# Editing a nanobody against ClpS

The target was ClpS from Pseudomonadota, the adapter that delivers substrates to the ATP-dependent Clp protease. The site spanned a helix face, neighbouring loops and a short stretch of strand.

Target sequence: MATETHGDVVLEAEKSKLKPPPMFKVILLNDDFTPMDFVVAVLQTFFSMNREQATKIMLKVHMDGAGVCGVYTSDVATAKVEQVVTFARKHEHPLRCVMEET

Starting nanobody: QVQLVESGGGLVQAGGSLRLSCAASGFTYPVWRMEWYRQAPGKEREGVALLLAEGHGTRYADSVKGRFTISRDNAKNTVYLQMNSLKPEDTAVYYCNVVSDKTIVEYEEYWGQGTQVTVSA

Predicted structure:
């Protein structure tokens, strides 16, 4: 049986040489039970998309299984993921949101 | 080591019933979500039934509402799919999917190996 871990990325203390901070994609994952209009609402509410933009990303999530909502520093990406998952659970939807270093 | 073991598949005539089981073991964190998916030959995998953490309810695909029931026996750490009034179009490999939460933003997802259900006319 295959297993896959989804979750947080370890924050690194900035210490030695100047490096650009690592950036993270925030990604919505498709499921067969979360309504499409809820996904649009999430994108508009938490990712500052207008309806047209949100609909395009929602369709990409539906058709491709995943859609990138934005790219942020680790702290911002973590906050976005938490907001989305909290909102989805409040509304009893199984919508998943993850972050992935670019 | 996390394991999901599906059982209960088989051959049944249309109108019949089967109960699928997904025995889960080895989880470190509470199970937040259990799903049954199915995949017929040449088709994409589709969600059939969803059981959320206690108090958050169940969901069903329209094609199975009223015929299928998802449930959990916490003592046995097992999830069931009761399938009644089976139709030939329900023929597929059925997969158990489990999501286990570490935190609100960290979770683990696991898939079972699948169990074949064949419904003859």
């Amino acid at each position: 049986m295959a297993t896959e871990t989804h979750g947080d990325v370890v924050l690194e203390a900035e210490k030695s040489k100047l490096k650009p901070p690592p950036m993270f994609k925030v990604i919505l994952l498709n499921d067969d039970f979360t309504p499409m209009d809820f996904v649009v609402a999430v994108l508009q509410t938490f990712f500052s998309m207008n309806r047209e933009q949100a609909t395009k990303i929602m369709l990409k999530v539906h058709m491709d299984g995943a859609g990138v909502c934005g790219v942020y520093t680790s702290d911002v990406a973590t906050a976005k993921v938490e907001q989305v998952v909290t909102f989805a659970r409040k509304h009893e939807h199984p919508l998943r949101c993850v972050m992935e270093e670019t | 080591q996390v394991q999901l073991v599906e059982s209960g598949g088989g051959l049944v005539q249309a109108g019949g019933s089967l109960r699928l089981s997904c025995a889960a073991s080895g989880f470190t964190y509470p199970v937040w979500r259990m799903e049954w998916y199915r995949q017929a030959p040449g088709k994409e995998r589709e969600g059939v039934a969803l059981l959320l953490a206690e108090g958050h309810g169940t969901r069903y695909a329209d094609s199975v509402k009223g015929r299928f029931t998802i449930s959990r026996d916490n003592a046995k750490n097992t999830v069931y799919l009761q399938m009644n009034s089976l139709k030939p179009e329900d023929t597929a490999v059925y997969y158990c999917n489990v999501v286990s939460d570490k935190t609100i933003v960290e979770y683990e997802e696991y898939w079972g190996q699948g169990t074949q259900v064949t419904v003859s006319a």

Every structure and binding outcome here came from prediction, and none was measured. Numbering runs sequentially along each chain, without an antibody scheme. Edited residues always belong to the binder, and the starting design was the initial running best.

## CDR3 and the target's arginines

The first mutant combined glutamate 106 to glutamine with glutamate 109 to proline. Glu106 had no steady contact, while Glu109 formed a salt bridge with target Arg96. The predicted verdict against the running best: far worse. No reliable complex emerged, plausibly because proline removed the charge pair and constrained the backbone.

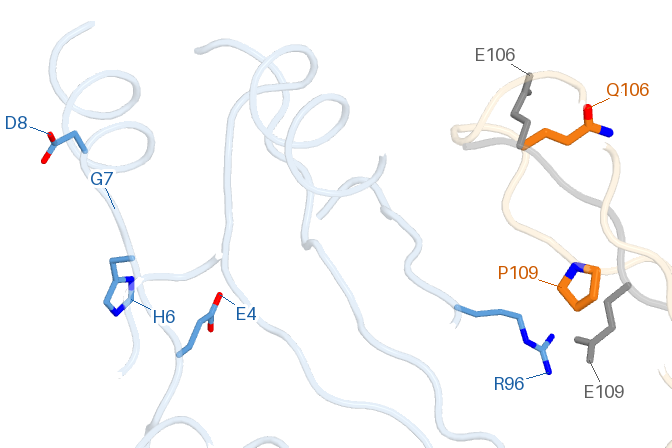
Glutamate 106 to glutamine and glutamate 109 to proline near target Arg96, with old side chains gray, new ones orange and target residues blue. The close-ups each come from a single predicted structure, whose polar contacts are dashed; the text counts only contacts that most of the models share.

Next came isoleucine 104 to leucine and tyrosine 107 to phenylalanine. Ile104 lay against the target helix at Glu82 and Val85, and Tyr107 against target Arg96 and Val98. With these edits, the binder was expected to bind better, and it became the running best. Leu104 also reached Arg89, while Phe107 kept the same partners without a hydroxyl. Either might have improved the nonpolar fit.

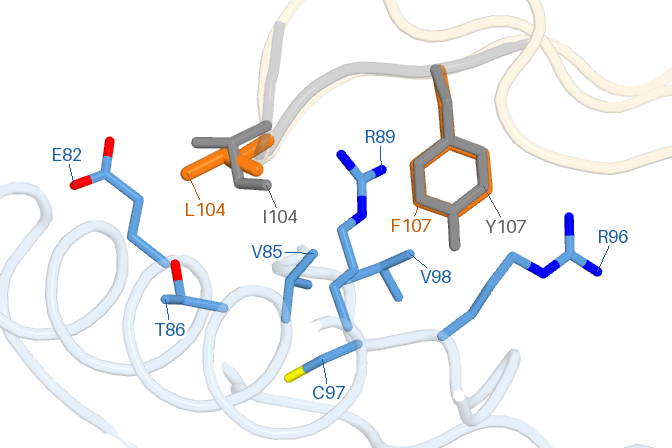
Isoleucine 104 to leucine and tyrosine 107 to phenylalanine, with target Val85, Arg89, Arg96 and Val98.

Leucine 50 to threonine, aspartate 101 to tyrosine and leucine 104 to tryptophan followed. Leu50 covered target Phe33 and Pro94, Asp101 paired with Arg89, and Leu104 rested on the helix. This variant performed far worse than the running best in prediction. Its placement was uncertain; lost packing, lost charge and added bulk were all possible causes.

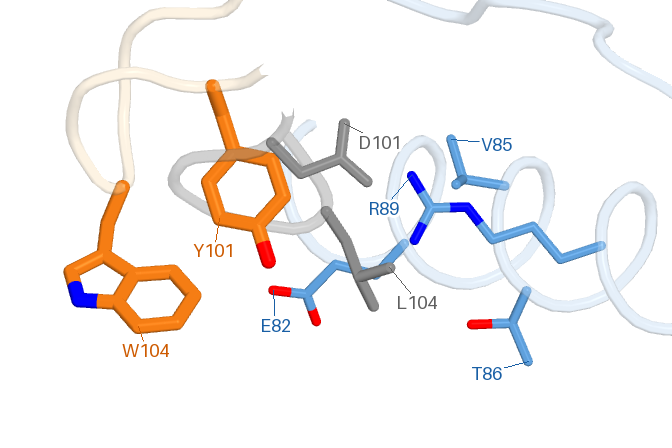
Leucine 104 to tryptophan and aspartate 101 to tyrosine, overlaid on the earlier pose by target Val85 and Arg89.

Another mutant paired leucine 104 to isoleucine with glutamate 109 to leucine, altering the helix contact and the bridge to target Arg96. Predicted affinity fell sharply, and no dependable pose remained. Since the starting design had accommodated Ile104, losing the acid was the likelier cause.

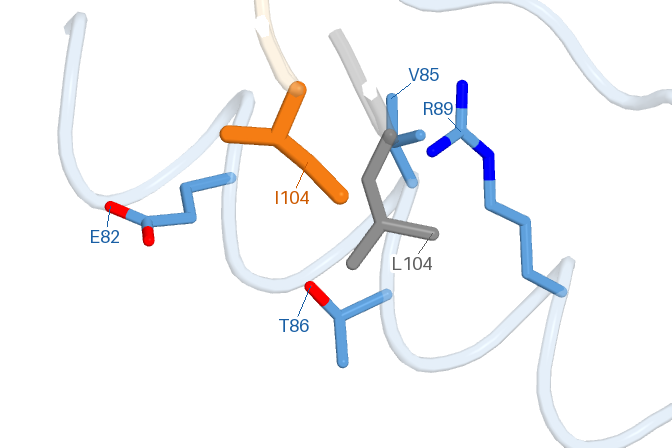
Leucine 104 to isoleucine beside target Glu82, Val85 and Arg89.

Phenylalanine 107 to leucine and glutamate 109 to methionine changed the ring and the acid that both met target Arg96. The computed result: far worse than the running best. The model could not settle on a complex, suggesting that aliphatic chains were poor substitutes around this arginine.

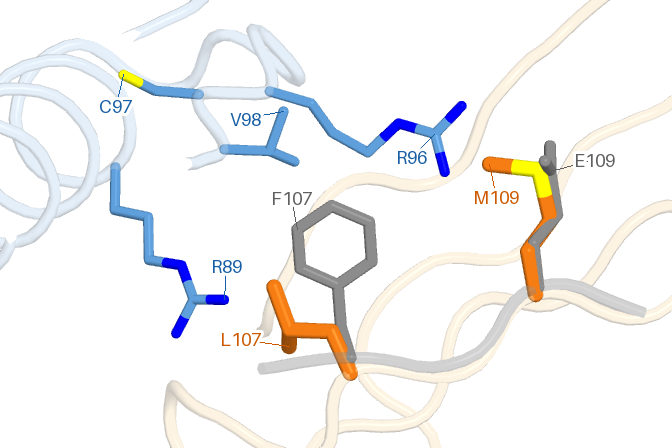
Phenylalanine 107 to leucine and glutamate 109 to methionine, superimposed on the earlier pose near target Arg96 and Val98.

## CDR2 and the surrounding contacts

Leucine 50 to methionine came with leucine 52 to tryptophan. Leu50 touched target Phe33 and Pro94, and Leu52 touched Glu92 and Pro94. So edited, the binder was expected to bind worse. Met50 kept its partners, Trp52 added Arg89 and His93, and binder Arg59 gained a hydrogen bond to the target's His91 backbone. However, binder Leu104 lost Val85, so the larger ring may have shifted the binder on the helix.

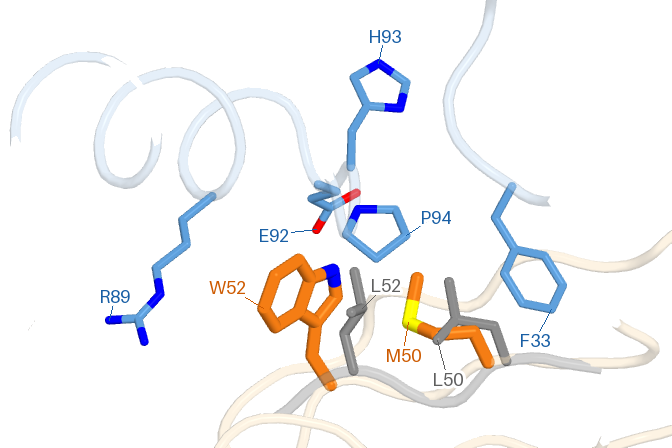
Leucine 52 to tryptophan and leucine 50 to methionine, with target Phe33, Arg89, Glu92 and Pro94.

The next edits were glutamate 46 to aspartate, leucine 104 to valine and phenylalanine 107 to tyrosine. Framework Glu46 grazed target Asp32, Leu104 lay on the helix, and Phe107 covered Arg96 and Val98. The variant fell short of the running best in prediction. Val104 retained the helix contacts, and Tyr107 hydrogen-bonded to Arg96 but left Val98. Asp46 sat close to Asp32, where repulsion may have contributed.

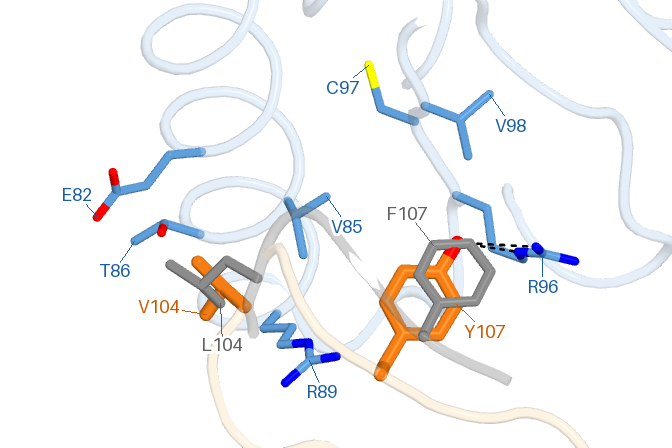
Leucine 104 to valine and phenylalanine 107 to tyrosine, with target Val85, Arg89, Arg96 and Val98.

Leucine 50 to arginine and phenylalanine 107 to methionine replaced the residues covering target Phe33 and Pro94, and Arg96 and Val98, respectively. Modelled affinity dropped steeply, without a credible pose. Burying a charge on a nonpolar patch was probably costly, as losing the flat ring may have been.

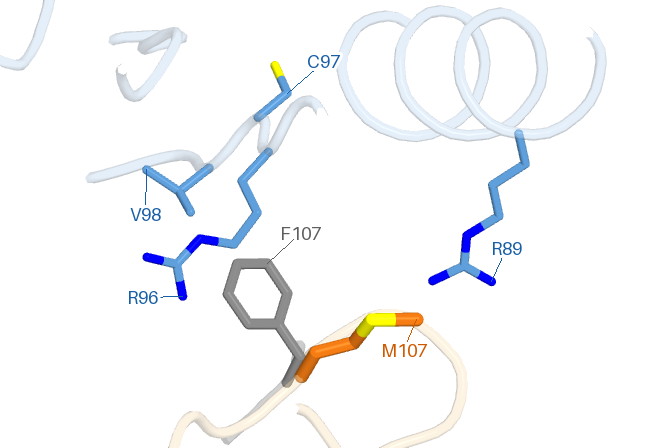
Phenylalanine 107 to methionine, placed on the earlier pose beside target Arg96 and Val98.

Leucine 50 to glutamine and leucine 52 to glutamine changed both leucines flanking target Pro94. The prediction relative to the running best: far worse. No clear docking arrangement survived, perhaps because polar amides suited the Phe33 and Pro94 surface poorly.

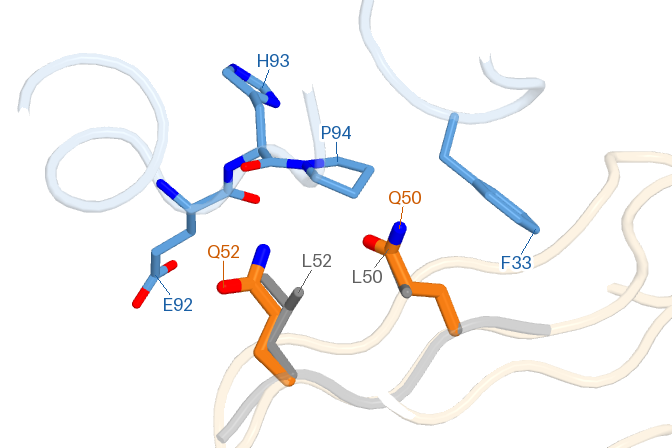
Leucine 50 to glutamine and leucine 52 to glutamine, overlaid on the earlier pose by target Phe33, Glu92 and Pro94.

## Across both loops

One mutant carried glycine 55 to proline, aspartate 101 to serine and glutamate 109 to phenylalanine. Gly55 only brushed target Glu92, while the acids paired with Arg89 and Arg96. Given these edits, the binder was expected to bind far worse. The pose was unresolved. Removing both acids was the obvious suspect, though proline could also have distorted CDR2.

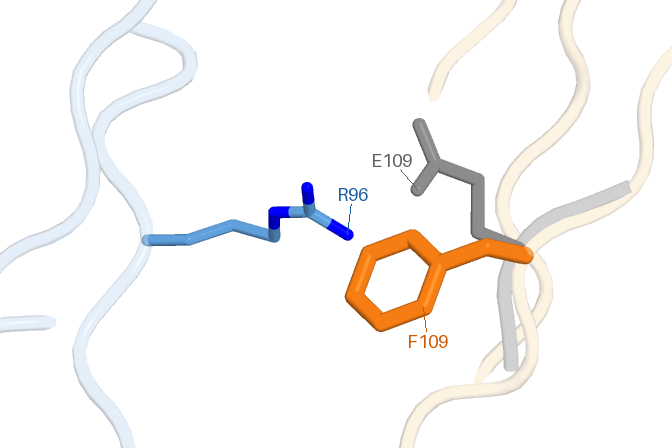
Glutamate 109 to phenylalanine, superimposed on the earlier pose next to target Arg96.

Leucine 104 to isoleucine, valine 105 to threonine and glutamate 106 to aspartate came together. Leu104 met target Glu82, Val85 and Arg89, Val105 met Val81, Glu82 and Met99, and Glu106 had no lasting partner. This variant was predicted to perform worse than the running best. Ile104 kept its contacts and Asp106 found none, but Thr105 lost Met99, hinting that a hydroxyl was unwelcome there.

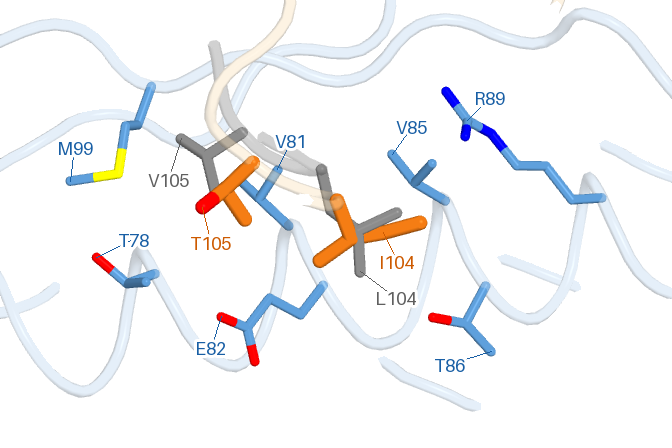
Leucine 104 to isoleucine and valine 105 to threonine, with target Val81, Glu82, Val85 and Met99.

Then came leucine 52 to phenylalanine and valine 99 to glutamate. Leu52 lay on target Glu92 and Pro94, and Val99 hardly reached Arg96. Computed affinity increased, making this the running best. Phe52 added His93, and Glu99 bridged both Arg89 and Arg96. Binder Asp101 and the Leu104 backbone now engaged Arg96 too, and binder Arg59 paired with Glu92. Binder Arg33 lost its Pro94 contacts but also its unfavorable proximity to Arg96. Better charge matching probably helped, though neither edit was tested alone.

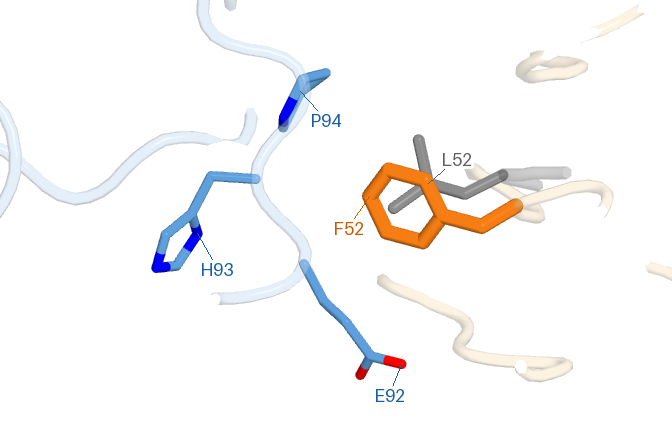
Leucine 52 to phenylalanine beside target Glu92, His93 and Pro94.

## The framework edge and the central contacts

Glutamate 46 to methionine, alanine 49 to lysine and valine 105 to isoleucine followed. The framework residues skimmed target Asp32 and Phe33, respectively, while Val105 touched Val81, Glu82 and Met99. The modelled outcome: far worse than the running best. There was no trustworthy complex to explain why, although a long, charged lysine might have disturbed the framework.

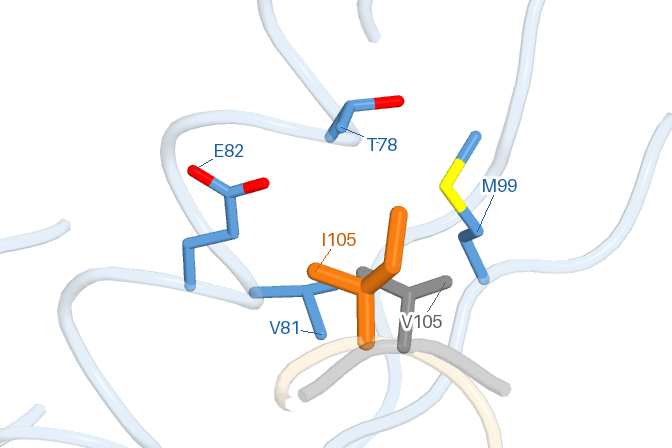
Valine 105 to isoleucine among target Val81, Glu82 and Met99.

Another mutant combined leucine 50 to methionine, phenylalanine 52 to asparagine and aspartate 101 to tryptophan. The first two residues covered the target patch around Pro94, and Asp101 bridged both arginines. With these edits, far weaker binding was predicted, and the binder found no convincing position. Met50 had allowed a pose earlier, so the lost ring and acid seemed likelier causes.

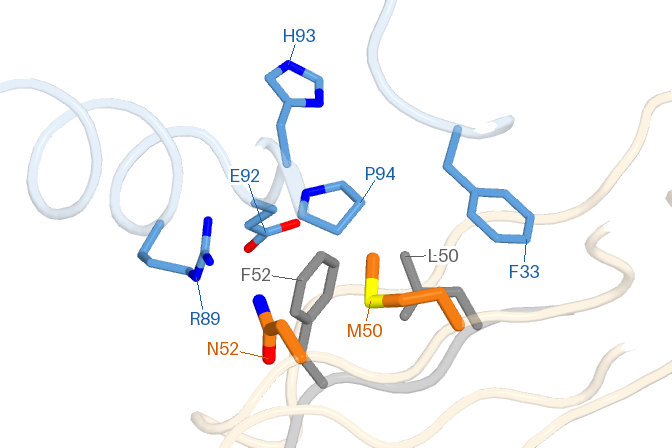
Leucine 50 to methionine and phenylalanine 52 to asparagine, with target Phe33, Glu92 and Pro94.

Aspartate 101 to glutamate and leucine 104 to lysine altered an acid bridging target Arg89 and Arg96 and a side chain touching Glu82, Val85 and Arg89. In prediction, the variant performed about on par with the running best, which stayed in place. Glu101 preserved both bridges. Lys104 lay along Val85 and Thr86 and kept the backbone bond to Arg96, but brought positive charge near Arg89, which binder Glu99 no longer bridged. Its hydrocarbon stem may have stood in for leucine.

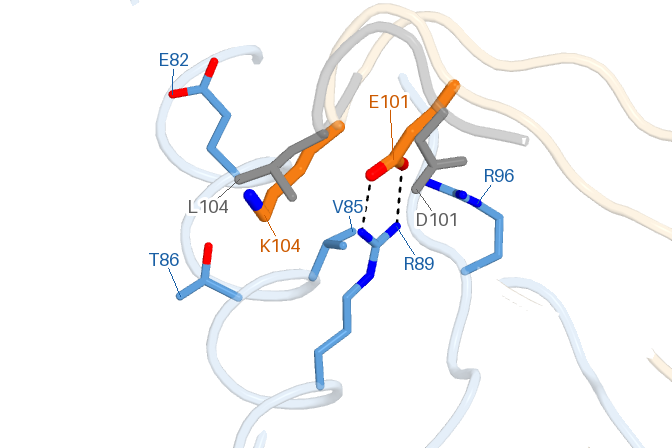
Aspartate 101 to glutamate and leucine 104 to lysine, with target Val85, Thr86, Arg89 and Arg96.

Glutamate 46 to tyrosine, phenylalanine 52 to leucine and leucine 104 to valine came next. Glu46 grazed target Asp32, Phe52 covered Glu92, His93 and Pro94, and Leu104 sat on the helix. Predicted affinity rose, and this became the running best. Tyr46 remained peripheral, Val104 kept leucine's contacts, Leu52 touched only Glu92, and binder Arg59 lost its salt bridge. The contacts did not explain the gain, though removing an acid near Asp32 may have helped.

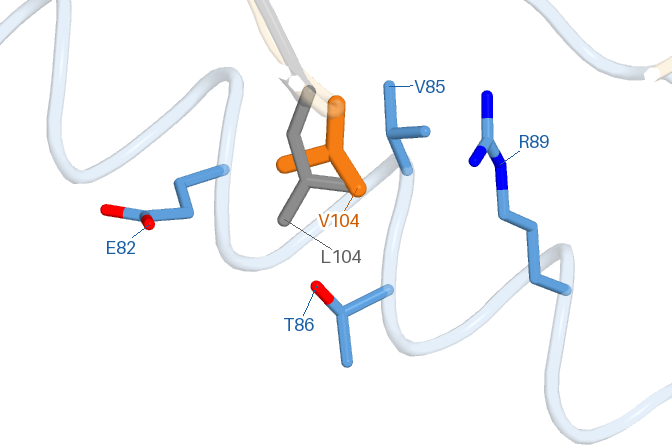
Leucine 104 to valine against target Glu82, Val85 and Arg89.

Tyrosine 46 to arginine, leucine 50 to glycine and leucine 52 to tyrosine changed residues near target Asp32, on Phe33 and Pro94, and on Glu92, respectively. The computed comparison with the running best: worse. Arg46 stayed marginal, Tyr52 moved onto Pro94, and binder Arg59 regained its bridge to Glu92. Gly50 scarcely touched Phe33, binder Glu35 lost Phe33, and Val104 lost Arg89. Leaving Phe33 uncovered probably outweighed the gains.

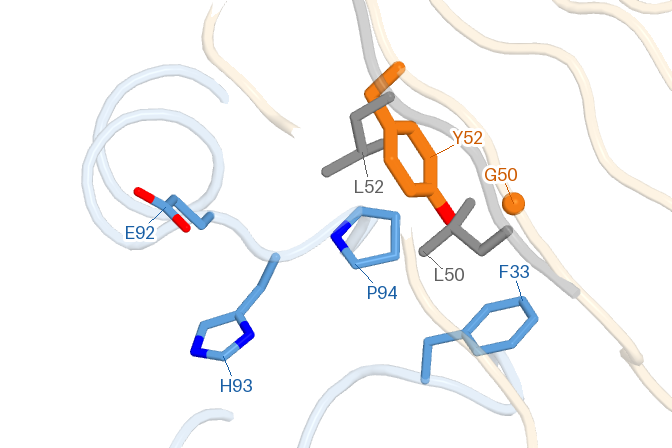
Leucine 52 to tyrosine and leucine 50 to glycine, with target Phe33, Glu92 and Pro94.

Glutamate 99 to methionine and phenylalanine 107 to leucine replaced an acid bridging both target arginines and the ring on Arg96 and Val98. With this pair, the binder was expected to bind far worse. Met99 merely rested against Arg96, and Leu107 only brushed Arg89. Binder Asp101 lost Arg96, and Val104 lost both arginines. Binder Glu109 regained its bridge to Arg96, apparently too little to compensate.

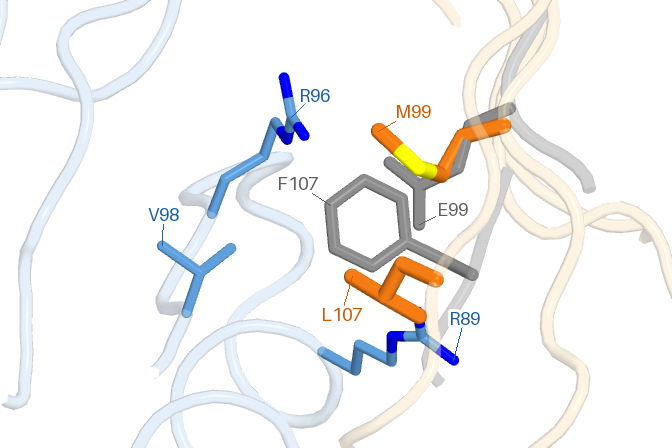
Glutamate 99 to methionine and phenylalanine 107 to leucine, with target Arg89, Arg96 and Val98.

## The whole interface

The overall best differed from the start by glutamate 46 to tyrosine, valine 99 to glutamate, isoleucine 104 to valine and tyrosine 107 to phenylalanine. It was predicted to bind far better than the start, with a confidently modelled interface.

Its sequence: QVQLVESGGGLVQAGGSLRLSCAASGFTYPVWRMEWYRQAPGKERYGVALLLAEGHGTRYADSVKGRFTISRDNAKNTVYLQMNSLKPEDTAVYYCNVESDKTVVEFEEYWGQGTQVTVSA

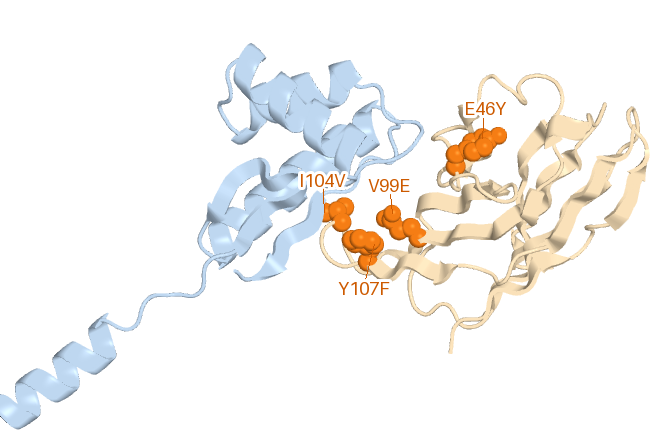
The final complex, with the target pale blue, the binder pale orange and side chains differing from the start as orange spheres.

The predictions favored acids at binder positions 99 and 101, facing target Arg89 and Arg96. Around them, they favored an aromatic ring at 107 over Arg96 and Val98, modest nonpolar side chains at 104 and 105 along the helix, and leucine at 50 over Phe33 and Pro94. Leucine or phenylalanine served at 52, and lysine was tolerated at 104. Binder Trp32 on Arg89, Arg59 on Phe33 and the Glu92 loop, and the Gly47 backbone bond to Asp32 also supported the interface but were never varied.

Since edits always came in groups, the cautions are inferences. The predictions disfavored removing the acids facing the arginines, replacing the ring at 107 with an aliphatic chain, making position 50 polar or tiny, and perhaps keeping an acid near target Asp32. Glu109 also looked worth retaining: every mutant replacing it lost its pose, although all preceded Glu99 and its bridge was absent from the final complex.